Scientist: The target is the cytochrome b6-f complex iron-sulfur subunit from Reichenbachiella: MVCLGAIAGGSVLSSCAKVYYAQYSVENNSIKIAKSEFEERSAVVVKDDRLPAPIYLLKEDESYSAVLMLCTHKECEVAPFGQELHCPCHGSEFTNKGKVLTGPAEEDLKKFKVTTNDTFIFIA

The starting design is an 80-residue minibinder: NLKRELEALMGASPREIARQFFRKFREIREYFLEQGGSDEEIREFFLRLIELAQEAEEDEEAYEELLEFLEKFIENLKDP

Here is the predicted structure of the unmutated complex.
């Protein structure tokens, strides 16, 4: 058994349950994401080539947090696992809201401002 | 003793195994570098660990795959 639902026939995709890349658009330098992206999950990843790393967008109850998945130690991309973000380059760990837990990183991940309307989430 | 500490994990939950490997990140990295490995190989090892641990949380056969991956790594460790 490969993975519970991420795969269409061949363990081609890696982990099926943990990383969802959201569809988005860009308006006036803001990233715009439909709230419907959270109907079956509490976190999504936004990958935009204009950024040095993806954004981890987390929904908790009625609020959202967005952090840059760029480790503050040596700018390596962090990976989500469990309720944490892990840096595979030097082992730093962060909460899923970007607060540093374990060094060598000493500072929190970059946070973005998040606003919403009834249908969309905007990351600036 | 890194090897013994890692061997002791081979009955723990996938999440606990991955967490403990990350706690020993620096020692594991030093081992890779001493063997002539690269930072890219270290990054790939930990990314694969994360992937396998996530699959193993939901599937017993995936758990055996995680253990095989780690046992091969542990088997190659040398005590200092």
């Amino acid at each position: 058994m490969v993975c519970l639902g991420a795969i269409a026939g061949g363990s081609v995709l890696s982990s099926c349950a943990k990383v969802y890349y959201a569809q988005y658009s860009v308006e006036n330098n803001s990233i715009k994401i439909a709230k419907s992206e959270f109907e079956e999950r509490s976190a999504v990843v936004v990958k935009d080539d204009r950024l040095p790393a993806p954004i981890y967008l987390l929904k908790e109850d009625e609020s959202y947090s967005a952090v840059l998945m760029l480790c503050t130690h040596k700018e390596c991309e962090v990976a989500p696992f469990g309720q944490e973000l892990h840096c595979p380059c030097h082992g730093s760990e962060f909460t899923n809201k970007g607060k540093v837990l374990t060094g060598p990183a000493e500072e929190d991940l970059k946070k973005f401002k998040v606003t919403t309307n009834d249908t969309f989430i905007f990351i600036a | 003793n890194l090897k013994r500490e890692l061997e002791a994990l081979m009955g723990a939950s996938p999440r606990e195994i991955a967490r403990q490997f990350f706690r020993k990140f620096r020692e594991i990295r030093e081992y890779f570098l001493e063997q002539g490995g690269s930072d890219e190989e270290i990054r790939e090892f930990f990314l694969r660990l994360i992937e396998l641990a996530q699959e193993a949380e939901e599937d017993e056969e995936a758990y055996e795959e995680l253990l095989e991956f780690l046992e091969k790594f542990i088997e190659n460790l040398k005590d200092p």

Where do they meet?

Colleague: Binder helices 2 and 3 cover the target's strand residues Pro80, Phe81, His86 and Gly91, its Pro88–His90 loop, and its Lys18. All structures and binding effects here are computed, not measured.

Scientist: The first candidate has Ala18Val in helix 2 and Arg43Gln in helix 3. Ala18 touches target Phe81, and Arg43 touches target Pro88 and Cys89. What happens?

Colleague: The pair is predicted to improve binding greatly and becomes the baseline. Both positions keep their partners, and binder Glu57 reaches Phe81 as Ile50 leaves it. Valine may fill more space beside that ring, but neither mutation is isolated.

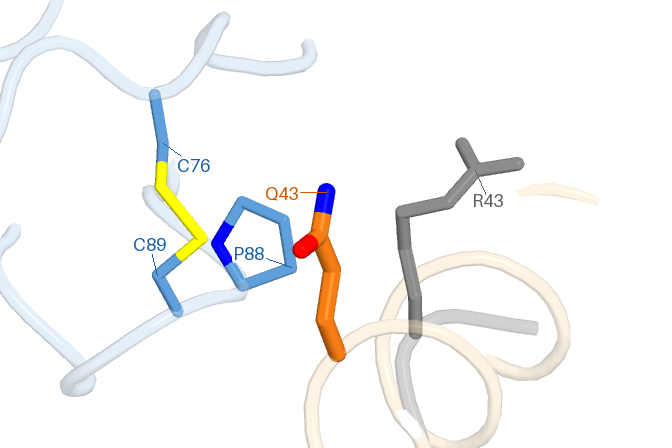
Arg43Gln beside target Cys76, Pro88 and Cys89, with the old side chain gray, the new one orange and target residues blue. In every panel, a dashed line is a polar contact in that particular model; only those that persist from model to model count as bonds in the text.

Scientist: What about Phe25Trp with Phe46Gly? Phe25 lies along target Pro88 through Gly91, and Phe46 meets Pro88.

Colleague: They are predicted to impair binding severely, and no reliable bound arrangement emerges. Tryptophan may crowd the loop, while glycine removes packing and may weaken helix 3.

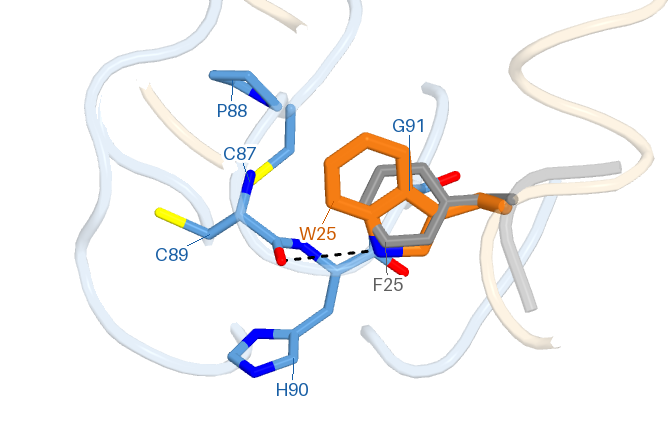
Phe25Trp beside target Cys87 through Gly91.

Scientist: And Phe22Ala with Asp39Leu? Phe22 touches target His86, Cys87, Gly91 and Glu93; Asp39 has no steady partner.

Colleague: This candidate is predicted to impair binding sharply, leaving the binder's placement uncertain. Losing the broad aromatic surface is a plausible cause, though Asp39Leu may contribute.

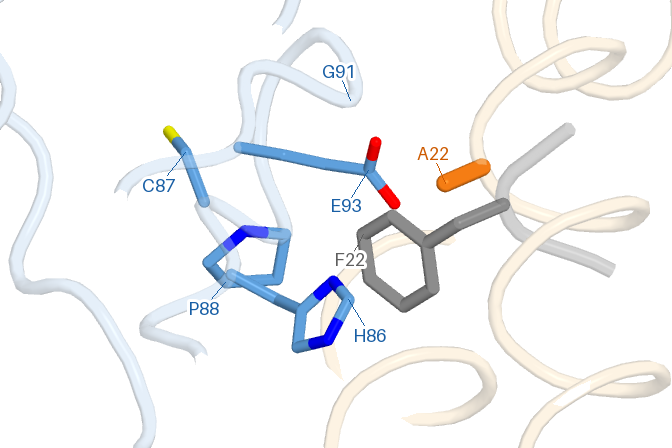
Phe22Ala beside target His86, Cys87, Pro88, Gly91 and Glu93.

Scientist: Next come Phe25His and Gln54His. Phe25 covers the target loop, while Gln54 touches target Phe81 and hydrogen-bonds to the Pro80 backbone.

Colleague: These are predicted to improve binding, so both join the baseline. His25 hydrogen-bonds to the target backbone at Pro88 and Cys89. His54 keeps glutamine's contacts and adds target Lys18, while binder Arg29 reaches target His90. Histidine may suit exposed backbone by combining a flat ring with polar nitrogens.

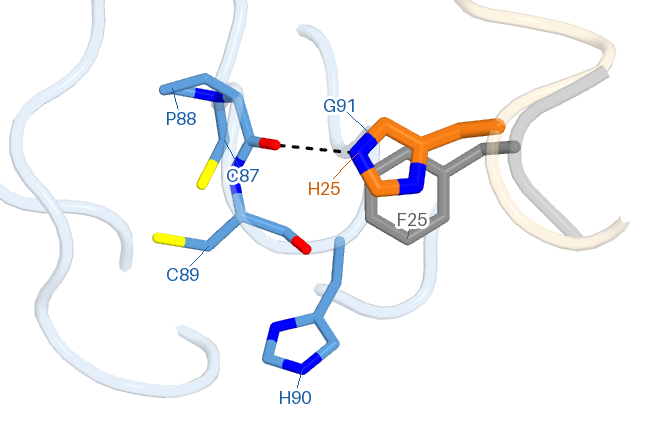
Phe25His beside target Cys87 through Gly91.

Scientist: How about Arg19Lys and Glu57Gln? Arg19 has no lasting contact, and Glu57 rests against target Phe81.

Colleague: Predicted binding is essentially unchanged, and the baseline stays. Lys19 finds no partner and Gln57 still meets Phe81. Binder Glu58 loses a salt bridge to target Lys18, apparently at little net cost.

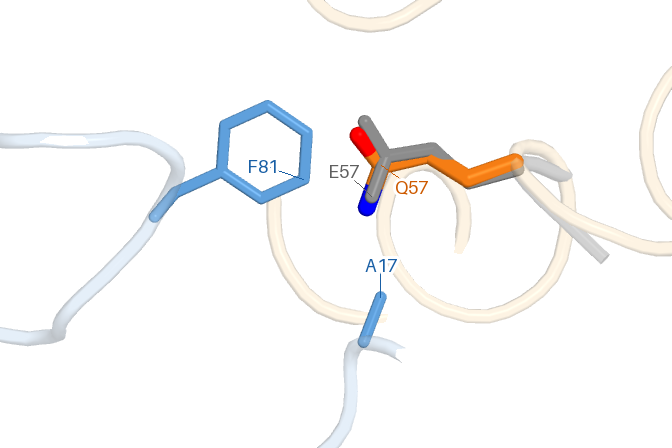
Glu57Gln near target Ala17 and Phe81, with the old binder laid onto the new pose.

Scientist: Then Phe21Met in helix 2 and Ala62Gly in helix 4? Neither original residue consistently touches the target.

Colleague: Together they are predicted to improve binding, and both carry forward. Neither new residue makes steady contact either. Binder Glu58 gains packing against target Lys18, but the contacts do not really explain the result.

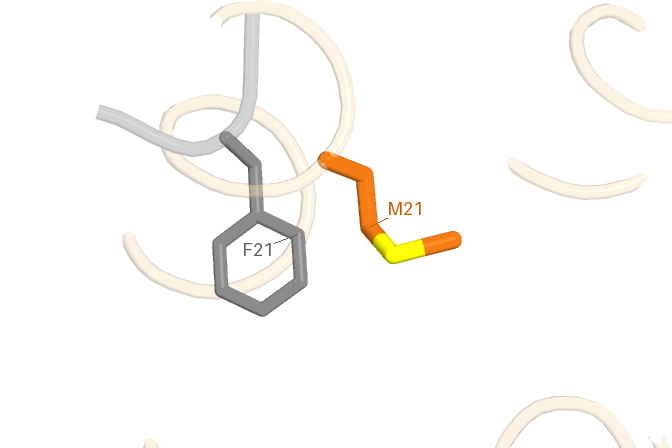
Phe21Met, with no target residue close enough to draw.

Scientist: What of Leu47Gln with Glu57Gln? Leu47 sits against target Pro88, and Glu57 against target Phe81.

Colleague: That combination is predicted to impair binding. Both contacts persist, though binder Arg15 leaves Phe81. Since Glu57Gln also appears in a neutral pair, suspicion falls on placing a polar amide against the nonpolar proline.

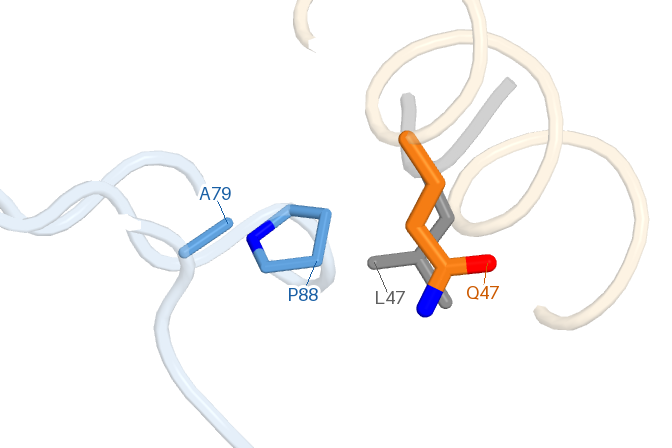
Leu47Gln beside target Ala79 and Pro88.

Scientist: And Arg15Tyr with Phe46Met? Arg15 touches target Phe81 and Gly82; Phe46 touches target Pro88.

Colleague: These mutations are predicted to impair binding. Tyr15 retains only Gly82. Met46 still meets Pro88, but binder His25 stops packing there. Thinner coverage of both target rings may be responsible.

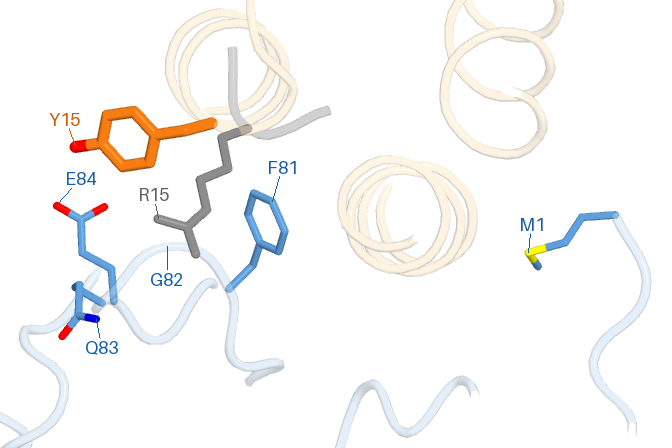
Arg15Tyr beside target Met1 and Phe81 through Glu84.

Scientist: Consider Arg29Phe and Ile42Met. Arg29 contacts target His90, while Ile42 only grazes target Pro88 and Cys89.

Colleague: The pair is predicted to impair binding. Phe29 has no steady contact, and Met42 remains peripheral. Perhaps flexible arginine reaches His90 where a rigid ring cannot.

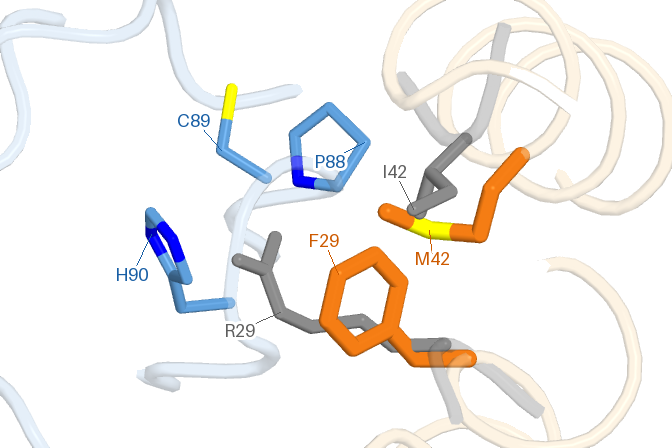
Ile42Met and Arg29Phe near target Pro88, Cys89 and His90.

Scientist: What about Ile50Val with Ala53Leu? Ile50 touches target Ala79, Phe81 and His86, and Ala53 also meets Phe81.

Colleague: They are predicted to impair binding greatly. Val50 loses His86, the binder shifts, and its His54 loses the hydrogen bond to target Pro80. Leu53 still touches Phe81, but its bulk may push the helix out of position.

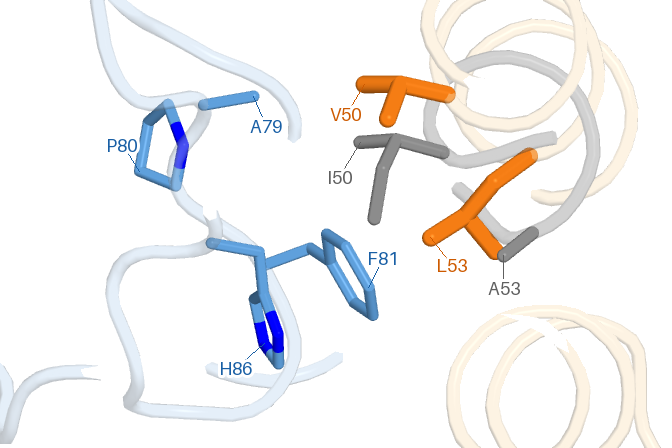
Ile50Val and Ala53Leu beside target Ala79, Pro80, Phe81 and His86.

Scientist: Suppose Ala53Leu comes with Phe22Tyr instead. Ala53 faces target Phe81, and Phe22 now touches target His86, Pro88 and Gly91.

Colleague: This too is predicted to impair binding severely, with no dependable pose. The shared leucine suggests crowding, although tyrosine's hydroxyl could also be hard to accommodate.

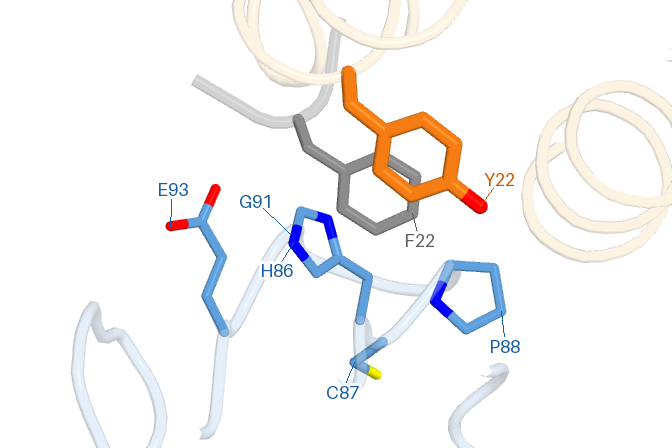
Phe22Tyr beside target His86, Cys87, Pro88, Gly91 and Glu93.

Scientist: And Arg15Glu with His54Asn? Arg15 meets target Phe81 and Gly82; His54 touches target Lys18 and Phe81 and bonds to the Pro80 backbone.

Colleague: Predicted binding holds about level, so the baseline stands. Glu15 only brushes Phe81, while Asn54 keeps Phe81 and the hydrogen bond. Glutamine, histidine and asparagine all make that bond, which may matter more than a ring.

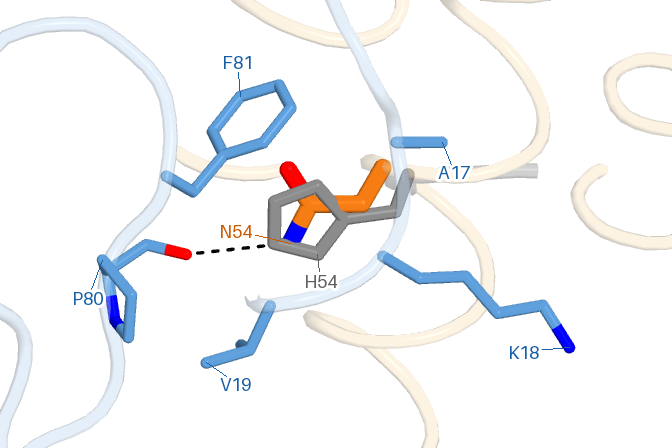
His54Asn beside target Ala17, Lys18, Val19, Pro80 and Phe81.

Scientist: How do Gln43Ile and Ile50Lys fare? Gln43 contacts target Pro88 and Cys89; Ile50 contacts target Ala79, Phe81 and His86.

Colleague: They are predicted to impair binding sharply, and the complex cannot be modelled with confidence. Burying lysine's charge in a largely nonpolar patch is probably costly, though Gln43Ile could share the blame.

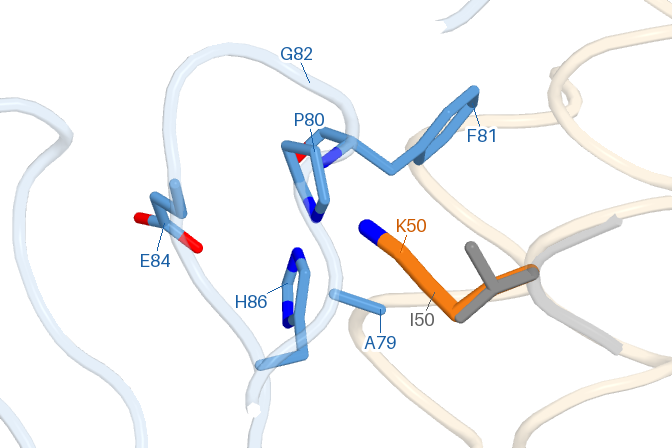
Ile50Lys near target Ala79, Phe81 and His86, with the variant laid onto the earlier design's pose.

Scientist: Take Phe22Met with Glu57Ala. Phe22 covers target His86, Pro88 and Gly91, and Glu57 touches target Phe81.

Colleague: This candidate is predicted to impair binding. Met22 loses Pro88, while Ala57 trades Phe81 for target Cys16 and a backbone hydrogen bond with target Gly5. The new contacts seemingly fail to replace the central packing.

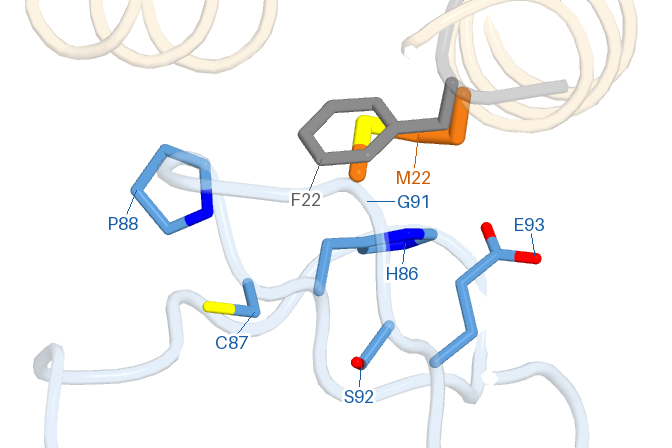
Phe22Met beside target His86 through Pro88 and Gly91 through Glu93.

Scientist: What about Arg29Glu and Glu57Lys? The original residues touch target His90 and Phe81, respectively.

Colleague: Reversing both charges is predicted to impair binding. Glu29 scarcely reaches His90. Lys57 keeps Phe81, but binder Arg15 and Ile50 lose it. These losses may outweigh a new salt bridge from Arg15 to target Glu84.

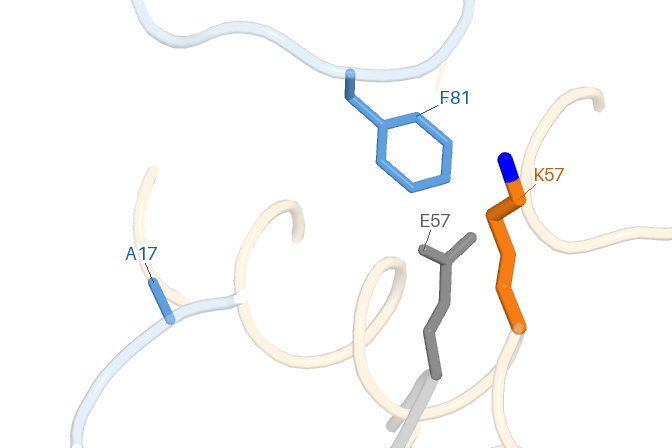
Glu57Lys near target Ala17 and Phe81.

Scientist: And Phe22Leu with Phe46Tyr? Both phenylalanines touch target Pro88, and Phe22 also meets target His86 and Gly91.

Colleague: Together they are predicted to impair binding greatly. Leu22 touches target His86 and Glu93 but loses Pro88 and Gly91. Tyr46 keeps Pro88, while binder His25 stops packing on it. Leucine may lack the necessary flat surface, or the added hydroxyl may disturb its neighbours.

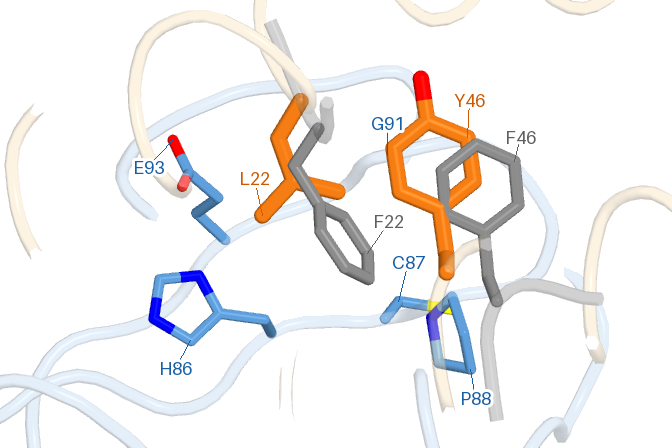
Phe22Leu and Phe46Tyr beside target His86, Cys87, Pro88, Gly91 and Glu93.

Scientist: Which design is best overall?

Colleague: The baseline carrying Ala18Val, Phe21Met, Phe25His, Arg43Gln, Gln54His and Ala62Gly. This set is predicted to improve binding greatly over the start, and its interface is modelled confidently.

Its sequence is: NLKRELEALMGASPREIVRQMFRKHREIREYFLEQGGSDEEIQEFFLRLIELAHEAEEDEEGYEELLEFLEKFIENLKDP

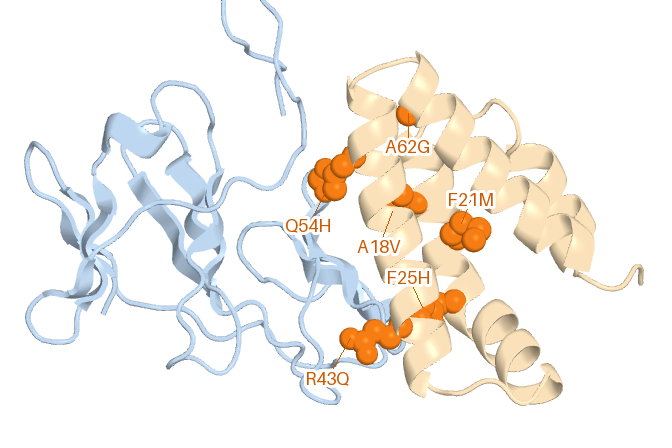
The final complex, with the target pale blue, the binder pale orange and side chains that differ from the start as orange spheres.

Scientist: So what does this target want from a binder?

Colleague: The predictions favor snug nonpolar packing around target Phe81 and Pro88. Binder Val18, Ile50 and a small Ala53 surround the first; Phe22, Phe46 and Leu47 cover the second, with Gln43 alongside. They also favor polar side chains that bond to target backbone, His25 at Pro88 and histidine or an amide at position 54 for Pro80. At the edges, binder Arg29 reaches target His90, and Glu58 pairs with target Lys18.

Because the mutations come in pairs, individual preferences remain inferences. Still, the predictions argue against replacing binder Phe22, Phe46 or Arg29, adding bulk at 25 or 53, and putting polar or charged groups at 47 or 50.